Replacements in a minibinder against a bacterial cupin type-2 domain-containing protein

Target, a bacterial cupin type-2 domain-containing protein (possibly one domain of it): MKINHSSHEANRTEMEASMFHVIPRSEQKQSPNRTILFEGGRYGAPISLFLMDAEPGQGPALHVHPYPETWIVHSGEAEFTVGEQTIKGEAGDIIVVDPETPHRFVNTGTTRLEMTCIHASDHVIQTWL

Starting minibinder, 63 residues: NEELEEFFKGLSEEELVEAAYELAEKAANGDEEAKEILKALMKYVQRHEINDEELQFLSPGYF

The two are predicted to dock like this:
Amino acid sequence: MKINHSSHEANRTEMEASMFHVIPRSEQKQSPNRTILFEGGRYGAPISLFLMDAEPGQGPALHVHPYPETWIVHSGEAEFTVGEQTIKGEAGDIIVVDPETPHRFVNTGTTRLEMTCIHASDHVIQTWL
Amino acid sequence: NEELEEFFKGLSEEELVEAAYELAEKAANGDEEAKEILKALMKYVQRHEINDEELQFLSPGYF
Repeated sequence: MKINHSSHEANRTEMEASMFHVIPRSEQKQSPNRTILFEGGRYGAPISLFLMDAEPGQGPALHVHPYPETWIVHSGEAEFTVGEQTIKGEAGDIIVVDPETPHRFVNTGTTRLEMTCIHASDHVIQTWL
Repeated sequence: NEELEEFFKGLSEEELVEAAYELAEKAANGDEEAKEILKALMKYVQRHEINDEELQFLSPGYF
């Protein structure tokens, strides 16, 4: 049983088996409304992220996921709709939404809303309602 | 609406992505009609099970 040295060396910097990955800010794709999407699947990570930077009045429409979603509010304030409930959230809040729970949010403040939306999945799955 | 559905039906996946980017740019600048069309486009994509990374990238924060 002998060595496949050459195939290992050729891929050591780009293999999924690397010890870590750095995705520099300059390589992060930002949508026209400043949202950044990270899907962990290509890196072997079991989560995906939306990094939200929403102007007043912006926010996603009602939808569901087959996995839980966690919101971290970094700055600003928002109104969250989760199931049949409406809750107000502000900087420092962490909100967890169970699978298959209809939800949406909107920036109800006067400044930008900065949030991280953590999806417990290596890629985004959403059903708009 | 049925007119938008027929319009999207005539577009390739690449053309749908291009339309989505144009609509997203307009929506980000406050165009409410573009927001509604983009919502319709994303529902069309959903009904037809079009799995495209660029369309996933554009979906948050618009509707």

The site combines strands and loops. The target's strands supply hydrophobic Leu37 and Phe50 beside acidic Glu39, while its loops supply Lys29 to Thr35, Gly57 to Ala61, and Val124 to Leu129. At the start, binder helix 2 rests on target Pro32 and Asn33, helix 3 meets the target's tail around Trp128, and helix 4 and the terminal loop reach across the strands and neighboring loops. All structures and binding effects here are computed, and none has been checked by experiment.

Each variant is compared with the working design, the best one so far. Replacements always refer to the binder.

1. In the presence of E53H+P60Q, predicted binding appears unaffected. Binder Glu53 in helix 4 sits near the like charge of target Glu39, whereas His53 makes no steady contact. Gln60 keeps the proline's contact with target Phe50, adds Thr35, and forms a backbone hydrogen bond to Asn33, but binder Ser59 loses its hydrogen bond to target Gln126. Gains and losses may cancel, and the starting design stays.

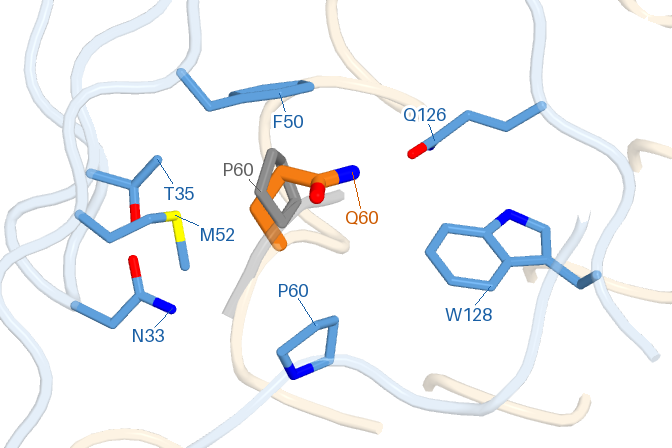
P60Q, with the old side chain in gray, the new one in orange, and target residues including Asn33, Thr35 and Phe50 in blue. The close-ups each come from a single predicted structure, whose polar contacts are dashed; the text goes by what most predictions agree on, which may be fewer bonds.

2. Following F63W, the binder is expected to hold the target about as tightly as the working design. The terminal Phe63 lies against target Ala61 and Trp128. Tryptophan keeps both, spreads onto target Gly59 and Pro60, and moves a backbone-to-backbone hydrogen bond from Ala61 to Gly59. The larger ring's extra reach brings no evident benefit, so Phe63 stays.

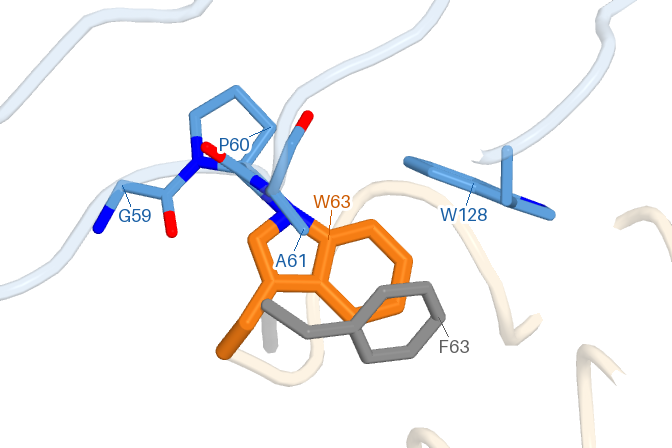
F63W with target Gly59, Pro60, Ala61 and Trp128.

3. Bearing F57Q, the binder is modeled to bind with essentially unchanged strength. Phe57 in helix 4 covers target Lys29, Gln30, Ser31 and Leu37, while glutamine reaches only Leu37. The contacts do not explain why this loss is tolerated. The replacement is not kept.

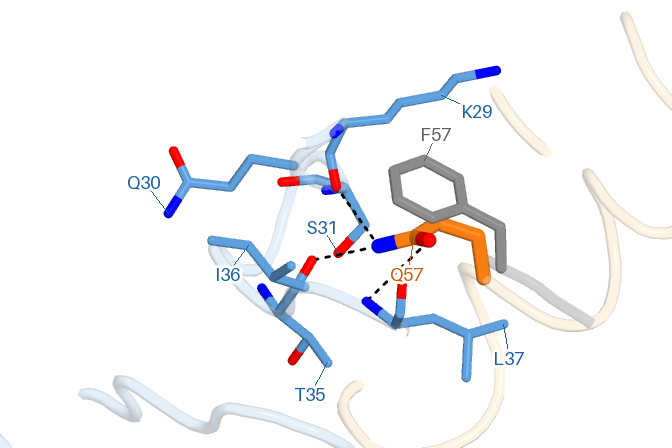
F57Q with target Lys29, Gln30, Ser31 and Leu37.

4. Predicted affinity after G61T stands above that of the working design. Gly61, at the end of helix 4, offers only a backbone hydrogen bond to target Asn33. Threonine keeps it, adds another to target Ser31, and sets its side chain against Thr35 and Phe50. A small branched residue plausibly fills space that glycine leaves empty on this partly polar, partly hydrophobic surface. Other contacts shift too: binder Ser59 switches its hydrogen bond from target Gln126 to Trp128, and binder Pro60 reaches target Val124. G61T is carried forward.

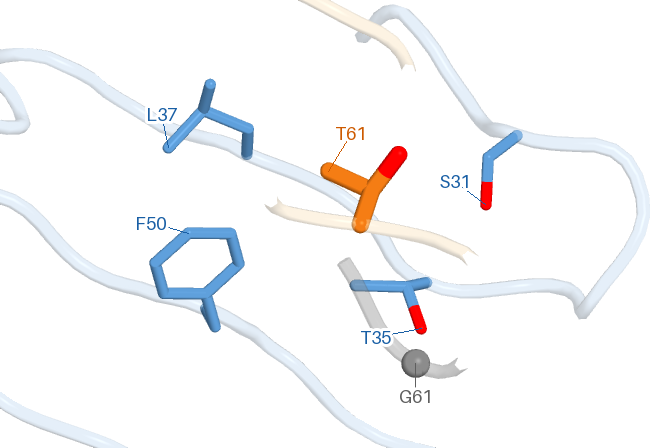
G61T with target Ser31, Thr35, Leu37 and Phe50, the old binder superimposed on the new pose.

5. Here is the prediction for F63Q: binding is down. In the working design, Phe63 now rests on target Gly59, Pro60 and Trp128. Glutamine finds no lasting partner, and binder Pro60 loses target Val124. In this setting the ring's packing seems to be given up with nothing in return, and Phe63 stays.

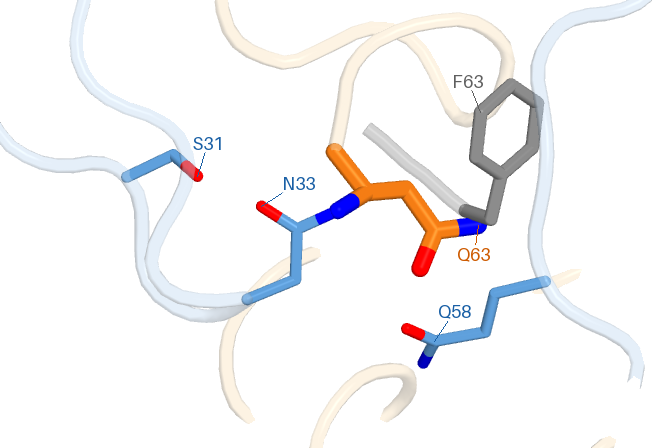
F63Q with target Ser31, Asn33 and Gln58, the old binder superimposed on the new pose.

6. In the presence of Q46L+T61Y, predicted binding appears greatly diminished. Gln46 in helix 3 lies against target Thr127 and Trp128 and hydrogen-bonds to the Trp128 backbone, while binder Thr61 fits against target Thr35 and Phe50. The variant cannot be placed reliably on the target, so its contacts are unknown. Leucine cannot make a side-chain hydrogen bond, and tyrosine may be too large for the threonine's space, but either or both could be responsible. Neither is kept.

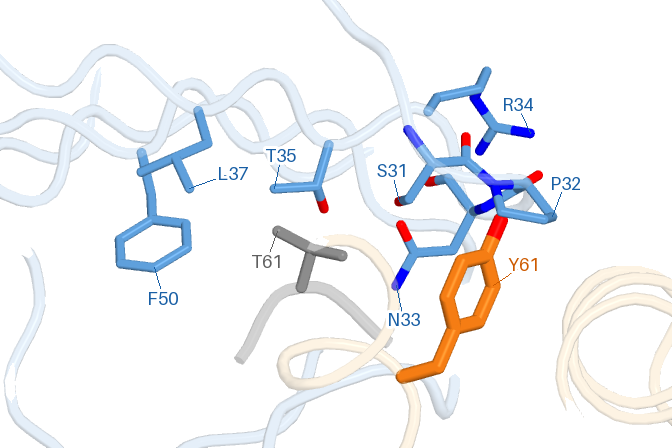
T61Y with target Ser31, Asn33, Thr35 and Phe50, the variant superimposed on the earlier design's pose.

7. Following P60K, the binder is predicted to bind more tightly. Binder Pro60 in helix 4 touches target Phe50 and Val124. Lysine keeps both, adds Leu37, and forms a salt bridge with target Glu39. New backbone hydrogen bonds link Lys60 to target Gln126, and binder Ser59 to target Gln126 and Trp128. Lysine seems suited here because its hydrocarbon stem can cross the hydrophobic patch while its charged tip reaches the acid. The uncharged glutamine of variant 1 could form no such bridge, though it came with another replacement. P60K joins G61T in the working design.

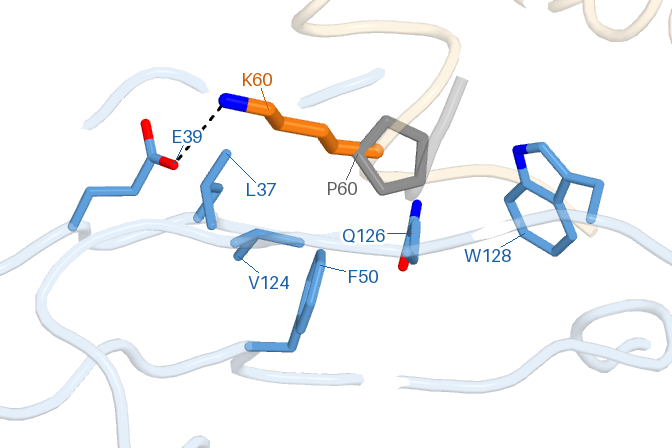
P60K with target Leu37, Glu39, Phe50, Val124, Gln126 and Trp128.

8. Bearing F57Q, this updated binder is predicted to bind far less strongly. Glutamine trades the ring's packing on target Lys29, Gln30, Ser31 and Leu37 for hydrogen bonds to Ser31 and the Lys29 backbone. Binder Thr61 also gains a bond to target Ser31, but helix 3 loosens: Lys43 and Gln46 lose their bonds to the backbone of target Leu129 and Trp128, and Gln46 leaves target Thr127. The same replacement is neutral in variant 3, which suggests that the interface containing Lys60 and Thr61 depends more on the ring. Phe57 stays.

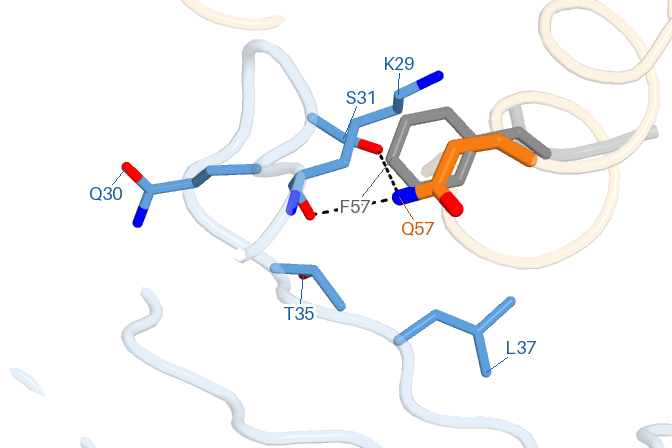
F57Q with target Lys29, Gln30, Ser31, Thr35 and Leu37.

9. Computed affinity after Y62A+F63Q stands above that of the working design. In the terminal loop, Tyr62 only grazes the target, as does the alanine replacing it. Phe63 by now rests on target Pro60 alone, whereas Gln63 lies against target Asn33 and Gly59 and hydrogen-bonds to Asn33, Thr35 and the Gly59 backbone. Binder Ser59 and Lys60 each give up a backbone hydrogen bond. F63Q alone is unfavorable in variant 5, so removing the bulky tyrosine may let glutamine reach these polar partners. Lys60 has also arrived since then, however, and neither new replacement can be credited separately. Both are carried forward.

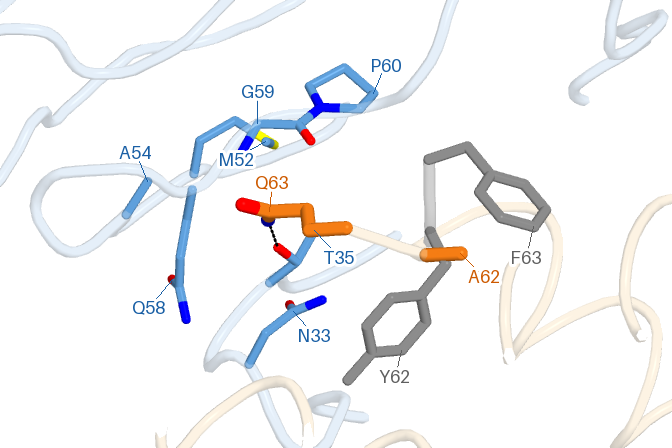
Y62A+F63Q with target Asn33, Thr35, Gln58, Gly59 and Pro60.

10. For K9A, the predicted effect on binding is flat. Position 9 lies in helix 1, where neither lysine nor alanine makes steady contact with the target, which probably explains why the charge is dispensable. The working design is unchanged.

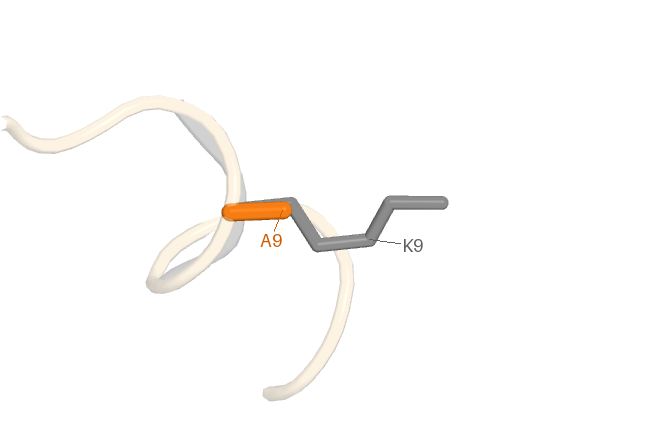
K9A, with no target residue near enough to be drawn.

11. In the presence of F7Y+K9A, modeled binding appears unaffected. The pair adds a hydroxyl to the ring at position 7 and again shortens Lys9. Both helix 1 positions remain off the interface, and neither replacement is kept.

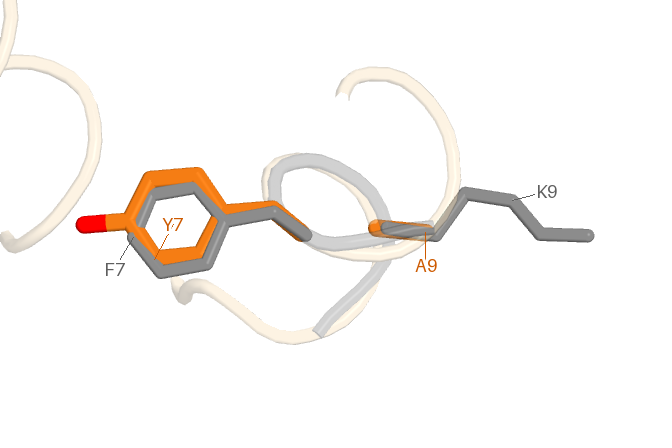
F7Y+K9A, with no target residue close enough to show.

12. Following F57Q, the binder, now ending in Ala62 and Gln63, is expected to bind far less tightly. Glutamine touches target Lys29 and hydrogen-bonds to Ser31, but loses the ring's contacts with Gln30 and Leu37. Although binder Thr61 again gains a bond to target Ser31, binder Gln46 loses its packing against target Trp128, and Gln63 its bond to target Asn33. As in variant 8, local hydrogen bonds seem a poor exchange for a ring that helps seat the wider interface. Phe57 is retained.

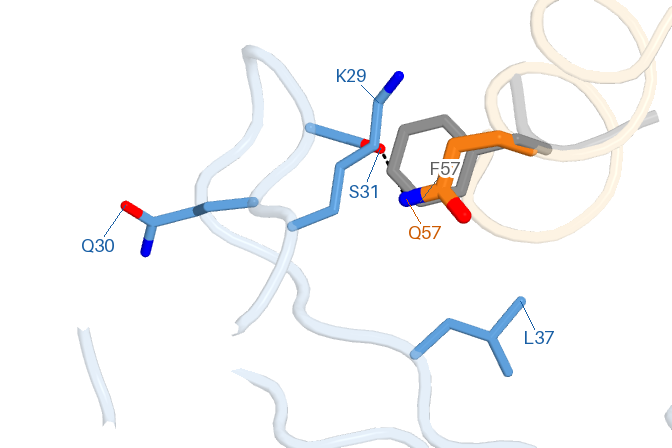
F57Q beside target Lys29, Gln30, Ser31 and Leu37.

13. Bearing Y44F, the binder has about the same predicted binding strength. Position 44 shares helix 3 with the contacting residues Lys43 and Gln46, but does not itself engage the target, with or without its hydroxyl. Tyr44 stays.

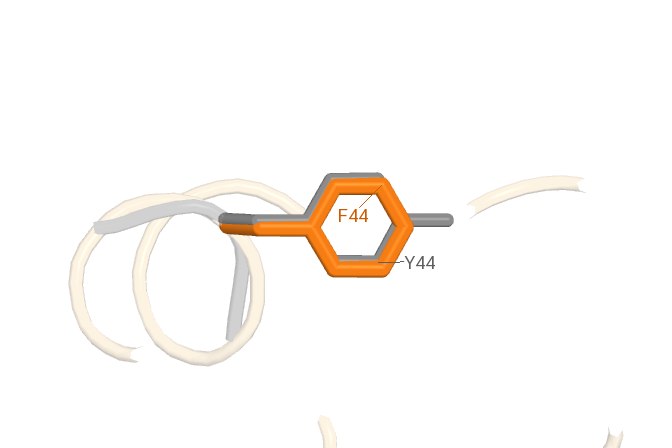
Y44F, with no target residue within drawing range.

14. Predicted affinity after S59I stands level with that of the working design. Ser59 in helix 4 hydrogen-bonds to target Trp128. Isoleucine instead leans on that residue, and binder Lys39 gains contact with target Ala61. Tryptophan can accommodate polar and hydrophobic partners, and the exchange seems roughly even. Ser59 stays.

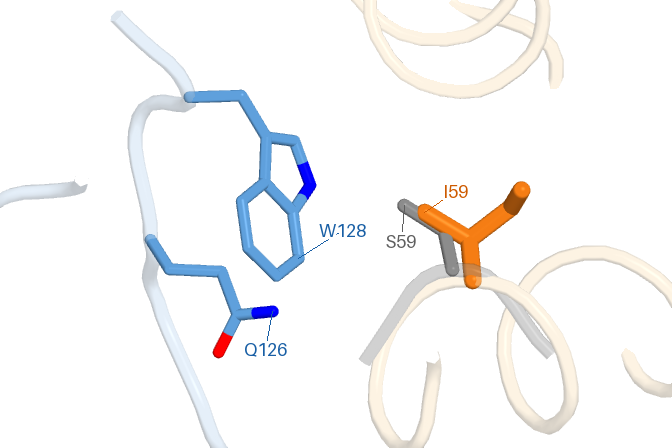
S59I with target Gln126 and Trp128.

15. Here is the prediction for Y21F: binding is flat. At this helix 2 position, both rings lie against target Pro32. Aromatic faces pack well on proline, and the hydroxyl appears to add little. Tyr21 stays.

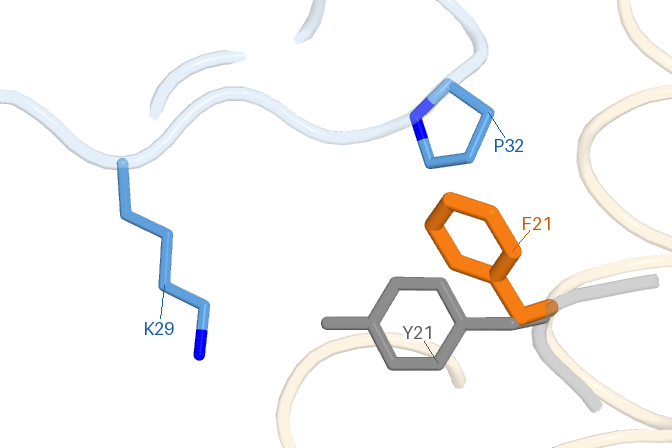
Y21F with target Lys29 and Pro32.

16. In the presence of A19L, computed binding appears unaffected. Ala19 is also in helix 2 but has no stable contact with the target, and the longer leucine gains none. The replacement is not kept.

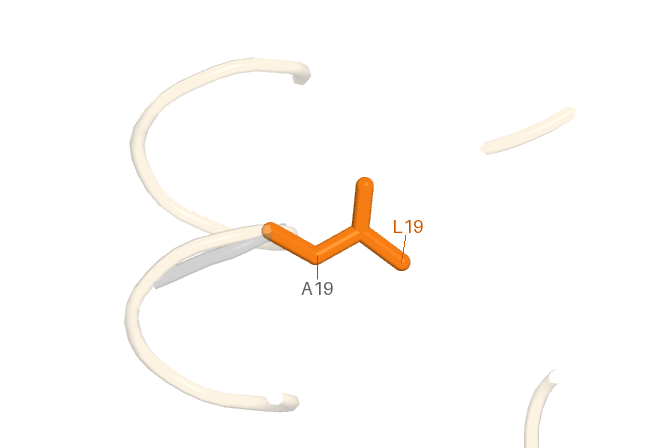
A19L, with no target residue near enough to appear.

17. Following A28N, the binder is predicted to bind less tightly. Ala28 in helix 2 rests against target Asn33. Asparagine keeps that contact and adds hydrogen bonds to target Gln58 and the Pro32 backbone, while binder Lys60 regains its backbone bond to target Gln126. These gains do not explain the decline, though the cost of stripping water from a larger, polar side chain is one possibility. Ala28 stays.

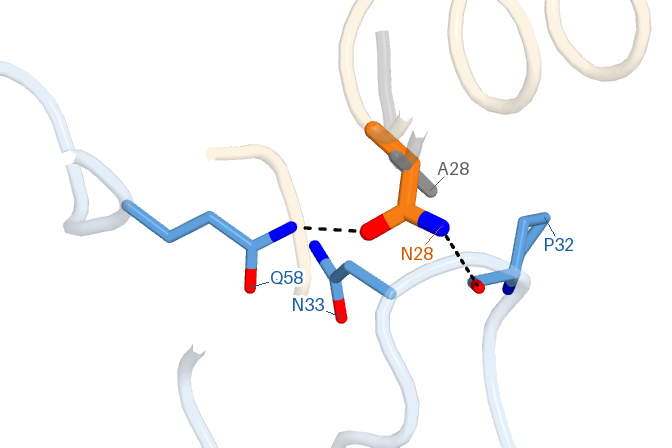
A28N with target Pro32, Asn33 and Gln58.

The best design overall is variant 9, which carries P60K+G61T+Y62A+F63Q. It is predicted to bind far better than the starting design, and its interface is modeled with confidence.

Final sequence: NEELEEFFKGLSEEELVEAAYELAEKAANGDEEAKEILKALMKYVQRHEINDEELQFLSKTAQ

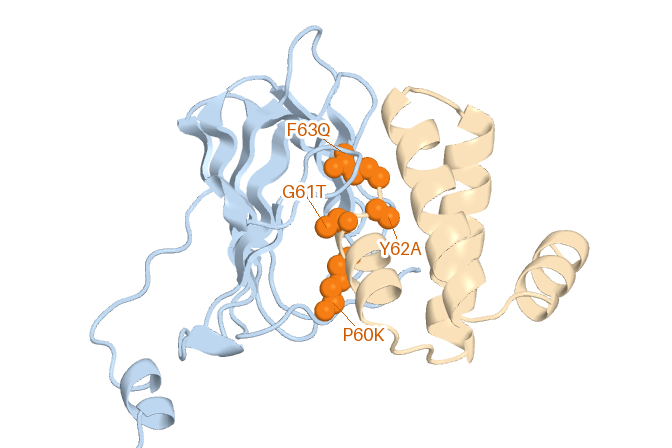
The whole final complex, with the target in pale blue, the binder in pale orange, and side chains that differ from the start as orange spheres.

Against this target, the predictions favor an interface centered on binder helix 4 and the terminal loop. Position 57 suits an aromatic ring spanning target Lys29 to Ser31 and Leu37. Position 60 suits a long, positive side chain that crosses target Leu37, Phe50 and Val124 to reach Glu39, and position 61 a compact threonine against target Thr35 and Phe50. With these in place, alanine at 62 and glutamine at 63 are favored as a pair, the glutamine bonding to target Asn33, Thr35 and Gly59.

Around this center, the modeled binder holds the target's tail through Lys43 and Gln46 and pairs Glu54 with target Lys29, though none of these is tested alone. Position 59 accepts serine or isoleucine against target Trp128, and position 21 tyrosine or phenylalanine against target Pro32.

The predictions disfavor glutamine at 57 once Lys60 and Thr61 are present, asparagine at 28, the combination Q46L+T61Y, and glutamine at 63 where it finds no partner. Replacements away from the interface, at 7, 9, 19 and 44, bring no predicted gain. Extra hydrogen bonds do not by themselves signal better predicted binding, and a replacement's effect can change as its neighbors change.